# Shaping a minibinder against a Plasmodium enzyme

The starting design was a 70-residue minibinder with three helices and no reliably predicted position on its target, the asymmetrical bis(5'-nucleosyl)-tetraphosphatase of Plasmodium. All structures and binding outcomes here were computed, and none came from an experiment.

Target sequence: MKINIIKAFGILLCRLKKYNPVTTGDINKFEFLFLKASYADKHWTPPKGLHENNESGLETAVRETLEETGINKDKYKLLNYQKTLKYNVKDKPKETTYYLAMLLNNEENVILSDEHTDYKWIGSHESDTYNLPESLADLLKEAEEFLNKEQL

Starting binder: QFPEDTQLQFFLLFGIAKLSEEEVFKVFIKFAKKKGLSDEEIEKEFANLLKSYEPFKKEMKKLKKKLKNQ

Backbone model:
């Protein structure tokens, strides 16, 4: 019997935090969109979901972001960074690939579907506050490293 | 003029998102109209943003070189 890996795809959507730009000691300039599931453990993840039909992973990620947040692809710019997180849920292997994107307008509204009860813009330093698994906490730090290297 | 944190948001569209001047202008128009600026004010404020971006770029290049030379 072949083990099937559950593959999900999502957008790690970032924006610049509102703060005084003259503060030179603030290393947490970015925050990322997380949604609180309405089911089960009520955990926090970026918008994500499973393949439908003949979609690519990126097409899935874009569709799920629109469905779960109301944010159309023309509201953000995909960046040249992605990461696949590998983990188990109830001893079944799962993978989620996140594509990093930057929000074009920090005031963009989020409109949730029934699948989520809340949303938050989370900085990497808040991972423990929202009980993020280590893989997601590491993803946020890596995404910040990428964003800081691309800043010019 | 817009606050410094607003300017920084647009600077990062150039620097991180790698948007062209035209692409950033389209985003800027929508933002500025929502803030109530006239077409003349929008052109003036965008020109100011571009002028402010040049010294910002220079400072970031200096910082990047210093970090490489540690």
């Amino acid at each position: 019997m072949k083990i099937n890996i559950i593959k999900a795809f999502g957008i790690l959507l970032c924006r610049l935090k509102k703060y005084n730009p003259v503060t030179t000691g603030d290393i947490n300039k970015f925050e990322f969109l997380f949604l609180k599931a309405s089911y089960a453990d009520k955990h926090w993840t970026p918008p994500k979901g499973l393949h439908e039909n003949n979609e690519s992973g990126l097409e899935t990620a874009v569709r799920e972001t629109l469905e779960e947040t109301g944010i159309n692809k023309d509201k953000y710019k995909l960046l040249n960074y992605q990461k696949t997180l590998k983990y188990n849920v109830k001893d079944k292997p799962k993978e989620t690939t996140y594509y990093l994107a930057m929000l074009l307008n920090n005031e963009e509204n989020v409109i949730l579907s029934d699948e989520h009860t809340d949303y938050k813009w989370i900085g990497s330093h808040e991972s423990d506050t929202y009980n993020l698994p280590e893989s997601l906490a590491d993803l946020l730090k890596e995404a910040e490293e990428f964003l800081n290297k691309e800043q010019l | 003029q817009f606050p410094e944190d607003t300017q920084l948001q647009f600077f990062l569209l150039f620097g991180i998102a790698k948007l062209s001047e035209e692409e950033v202008f389209k985003v800027f128009i929508k933002f500025a109209k929502k803030k109530g600026l006239s077409d003349e004010e929008i052109e003036k404020e965008f020109a100011n943003l571009l002028k402010s971006y040049e010294p910002f770029k220079k400072e970031m290049k200096k910082l990047k070189k210093k970090l490489k030379n540690q």

Each step changed the template, meaning the best design so far, and was compared with it.

## 1. D5Y

Replacing aspartate with tyrosine in the binder's first helix weakened predicted binding. Neither version settled convincingly on the target, so contacts could not explain the loss.

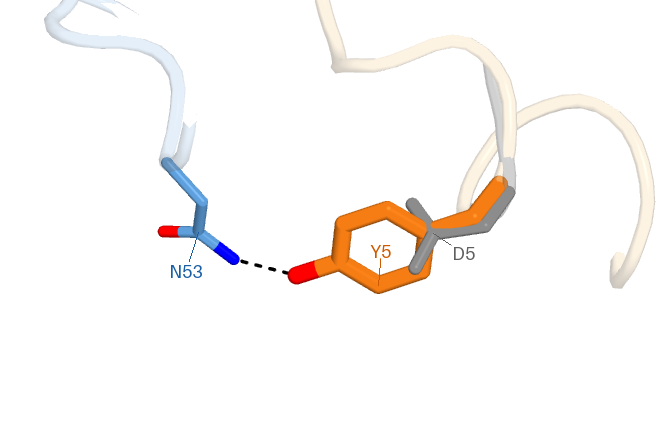
D5Y near target N53, with the old binder overlaid on the new pose, the old side chain gray, the new one orange and the target blue. Dashes in these pictures mark polar contacts in a single prediction; the text counts only contacts that most of the models share.

## 2. D5Q, K18G, V27Y, K35E

These changes, spanning helix 1, the following loop and helix 2, made a poorer predicted binder. Its placement remained uncertain, leaving the cause open.

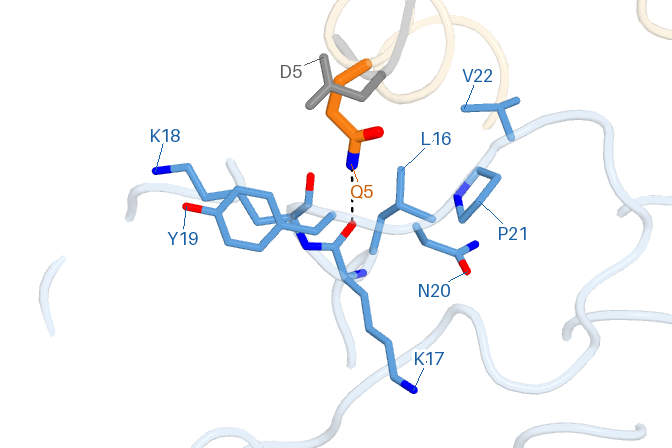
D5Q beside target residues L16 through V22.

## 3. E4M

Methionine in place of glutamate early in helix 1 brought a predicted loss. Trading a charge for a hydrophobic side chain still gave no dependable pose to interpret.

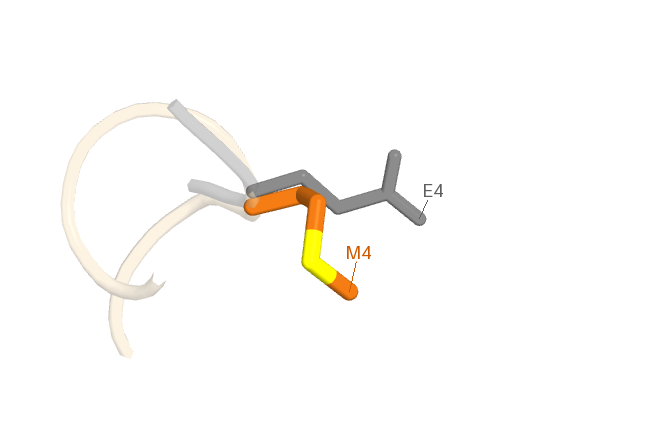
E4M, with the old binder overlaid on the new pose and no target residue near enough to draw.

## 4. L12F, L13F, L19V

With two helix 1 leucines enlarged and a loop leucine shortened, predicted binding was weaker. Again there were no trustworthy contacts, and the starting design remained the template.

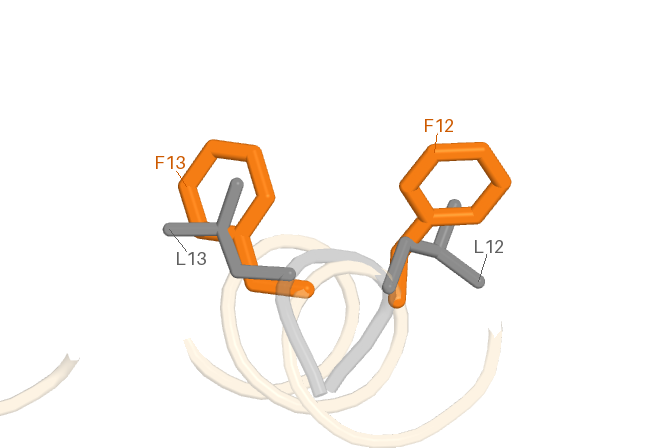
L12F and L13F, with the old binder overlaid on the new pose and no target residue in range.

## 5. L8E

Swapping leucine for glutamate in helix 1 improved the modelled interface, and this became the template. The binder now had a defined pose, with E8 grazing target L16 and V22. Such light contact hardly explained the gain, though a charge here may have discouraged competing orientations.

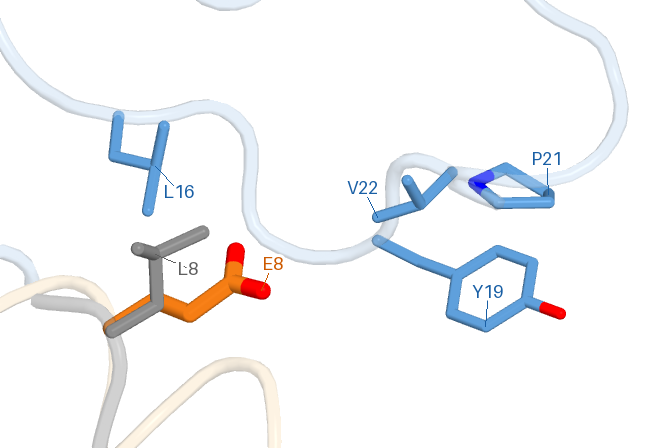
L8E near target L16, Y19, P21 and V22.

## 6. E8L, A17L

Leucine at both of these helix 1 positions caused a large predicted loss. The pose, in which binder A17 had rested against target K77, became uncertain. Undoing the previous step was the likely cause, although the two changes were not separated.

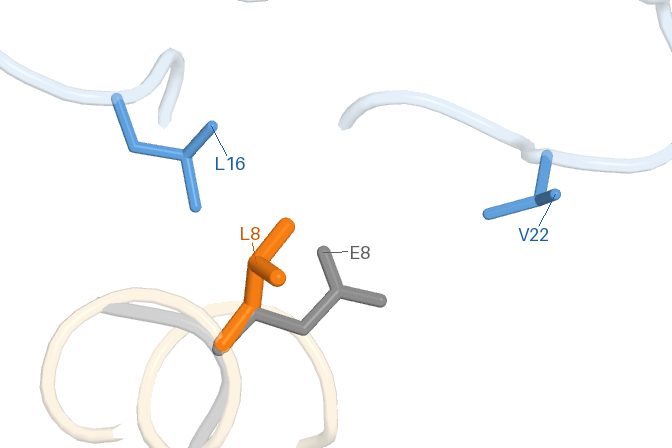
E8L near target L16 and V22, with the variant overlaid on the earlier pose.

## 7. A17L, K30E

Pairing A17L with a charge reversal in helix 2 strengthened predicted binding, and both changes were kept. The longer side chain at 17 reached beyond target K77 to the hydrophobic L79 and M102, while binder L13 lost its contact with target M102. Position 30 made no consistent contact before or after. The added packing may have helped, but a contribution from K30E could not be excluded.

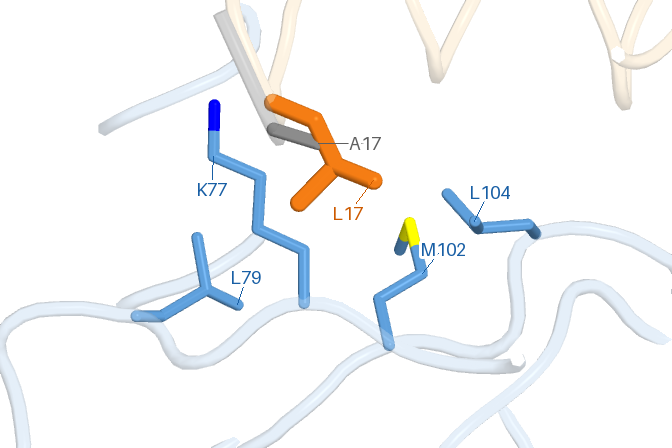
A17L among target K77, L79, M102 and L104.

## 8. D5Y, L17A, E59S

This combination was a far better predicted binder and became the template. Binder D5 had lain against target Y19, whereas Y5 met target L16, K17 and K18 and hydrogen-bonded to N106. The restored A17 formed a backbone hydrogen bond with target K77, and binder L13 regained target M102. Position 59, in helix 3, stayed out of the interface.

No single change could be credited. Still, D5Y had been a loss in step 1, which suggested that its value depended on the rest of the binder.

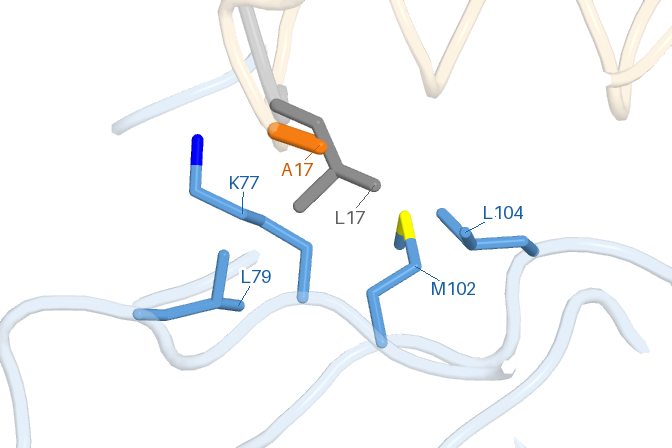
L17A beside target K77, L79, M102 and L104.

## 9. E4L, Q9Y, K64W

The modelled interface deteriorated sharply with these changes to helices 1 and 3. Binder Q9 had hydrogen-bonded to target N106, while Y9 bonded to the backbone of target L104 through N106. W64 extended its position's reach from target L152 to I27, E145, N148 and K149.

Meanwhile, position 4 lost its light touch on target P21, and binder L13, L19 and V27 came away from target M102, K77 and L104, respectively. The bulky rings may have won their contacts at the expense of more useful packing.

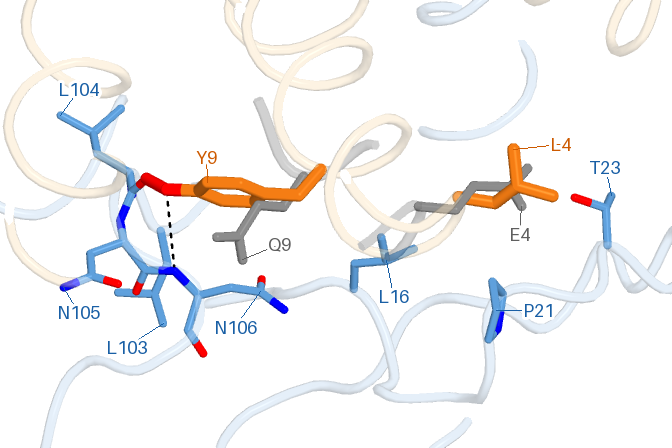
Q9Y and E4L with target L16, P21, T23 and L103 through N106.

## 10. L19P, F56Y, K64R, L67V

A loop proline and three helix 3 changes gave weaker predicted binding. The pose shifted, and P19 only brushed target K77 and L104, where leucine had sat firmly against K77. Positions 56 and 67 lost their faint contacts, and binder L12 left target F30. New hydrogen bonds, including one from R64 to the backbone of target L152, apparently did not compensate.

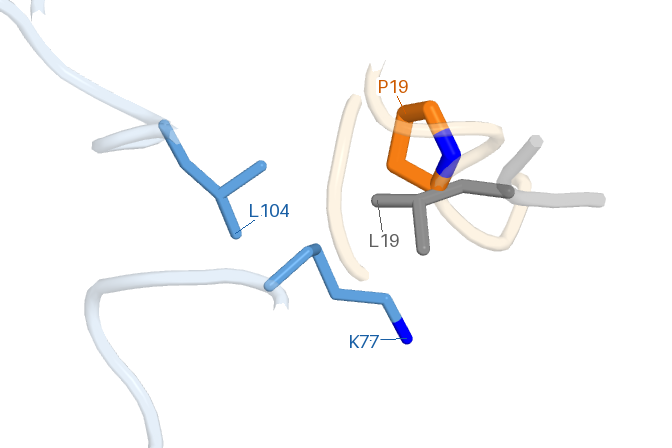
L19P next to target K77 and L104.

## 11. Q9K, L13H, K18Q, K35L

This set produced a large predicted loss, and the binder could no longer be placed reliably. In the template, Q9 bonded to target N106, L13 covered target M102 and L104, K18 skimmed target E150, and K35 formed a salt bridge with target E107. Making a hydrophobic contact polar and removing a charge pair were both plausible causes.

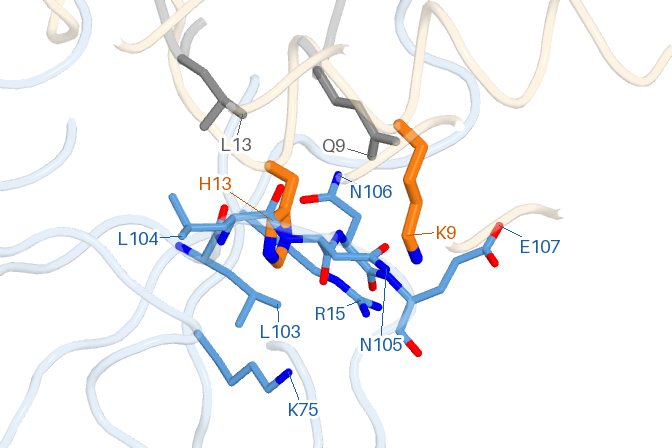
L13H and Q9K overlaid on the earlier pose, with target R15, K75 and L103 through E107.

## 12. E8L, G15T, M60K

Predicted binding was essentially unchanged, so the step 8 template stayed. L8 kept contact with target L16 but gave up the salt bridge that E8 had by now formed with target K29. K60 put a positive charge near that same lysine, where methionine had rested on target Q151.

Possibly offsetting this, binder T15 met target Q151 and binder K18 paired with target E150. Glutamate at 8 thus seemed dispensable in this setting.

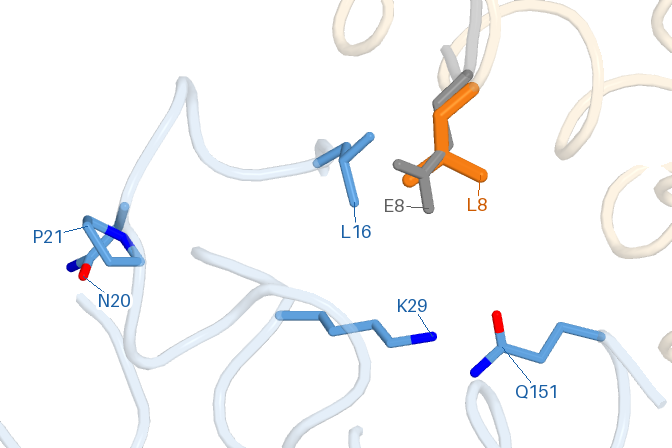
E8L with target L16, N20, P21, K29 and Q151.

## 13. L12N, V27N, K35Q, M60K

These changes across all three helices made a much poorer predicted binder with no settled pose. Binder L12 had nestled among target L16, F30, M102 and Q151, while V27 lay on target L104. Asparagine probably suited those largely hydrophobic surfaces badly. However, K35Q also removed the charge paired with target E107, and M60K replaced another contact residue.

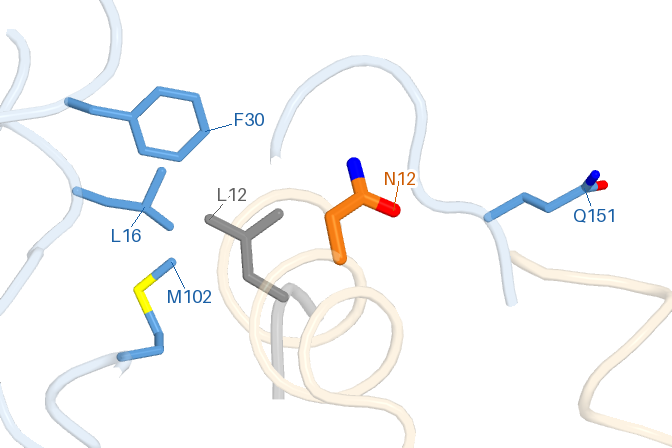
L12N among target L16, F30, M102 and Q151.

## 14. G15S, I29A, S38T, F56Y

Together these gave a predicted gain and were carried forward. In helix 1, S15 lightly touched target Q151 as well as the E150 that glycine had grazed. In helix 3, Y56 kept a faint contact with target Q151 and added one with K29. Positions 29 (helix 2) and 38 (a loop) of the binder stayed clear of the target.

Elsewhere, binder Y5 met target Y19, binder E8 hydrogen-bonded to it, and binder F31 reached target E107, while binder L12 and M60 left target Q151. The benefit may have come from a subtle reseating.

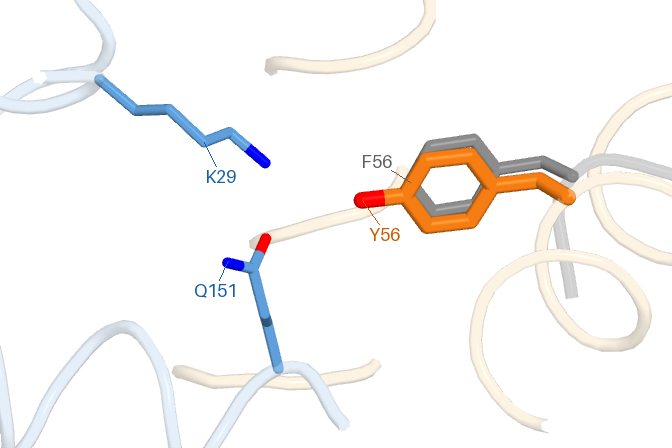
F56Y near target K29 and Q151.

## 15. L63K

Lysine at this helix 3 position left predicted binding about level and was not kept. Leucine had leaned on target L152, which lysine scarcely reached. The new Y5 contact and E8 hydrogen bond with target Y19 also disappeared, suggesting that none of these was decisive.

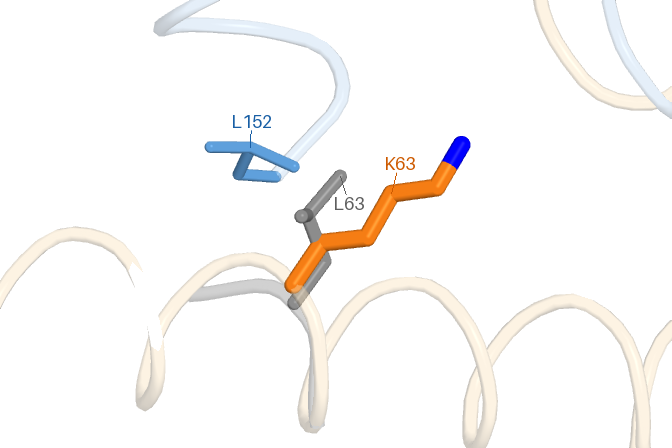
L63K beside target L152.

## 16. E8P, I16V, A17V, L19D

Predicted binding became far weaker, and the pose lost definition. Proline removed E8's bonds to target Y19 and K29 and may have distorted helix 1. I16V shortened a side chain surrounded by target F30, L79, M102, L147, E150 and Q151. Binder A17 and L19, both against target K77, became branched and charged, respectively. Any of these could have contributed.

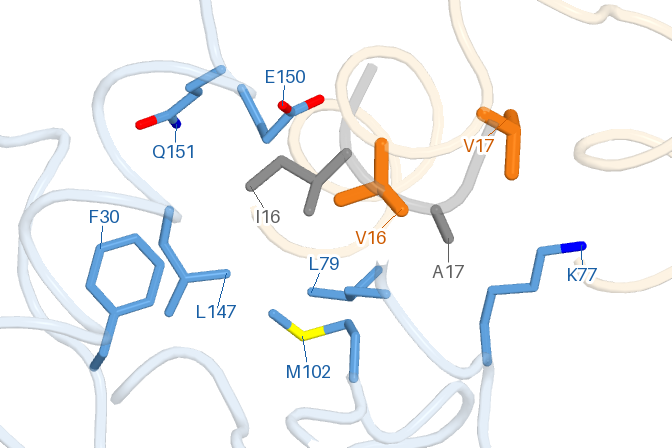
I16V and A17V with target F30, K77, L79, M102, L147, E150 and Q151.

## What this target wants from a binder

The best design came from step 14 and was a far better predicted binder than the start. It carried D5Y, L8E, G15S, I29A, K30E, S38T, F56Y and E59S.

Final binder: QFPEYTQEQFFLLFSIAKLSEEEVFKVFAEFAKKKGLTDEEIEKEFANLLKSYEPYKKSMKKLKKKLKNQ

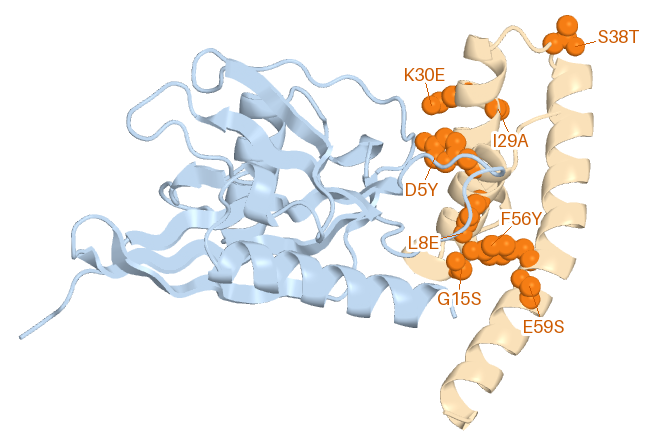
The final complex, with the target pale blue, the binder pale orange and side chains that differ from the start as orange spheres.

The predictions favored a hydrophobic face on helix 1, with binder L12, L13 and I16 covering the target patch around F30, L79, M102 and L104. Beside it, binder A17 and L19 held target K77, although leucine at 17 was also tolerated.

Around that core, the models favored aromatic and polar partners: tyrosine at 5 against target K18 and Y19, glutamate at 8 for target Y19 and K29, and glutamine at 9 for target N106. Helix 2 supplied a hydrophobic V27 for target L104 and a positive K35 for target E107. Binder M60, L63 and K64 gathered around target L152, with position 63 also accepting lysine.

The predictions disfavored sets of changes that put polar residues at binder positions 12, 13 or 27, proline at 8, proline or aspartate at 19, or large rings at 9 and 64. Those warnings apply to the combinations tried, since none of these changes was tested alone.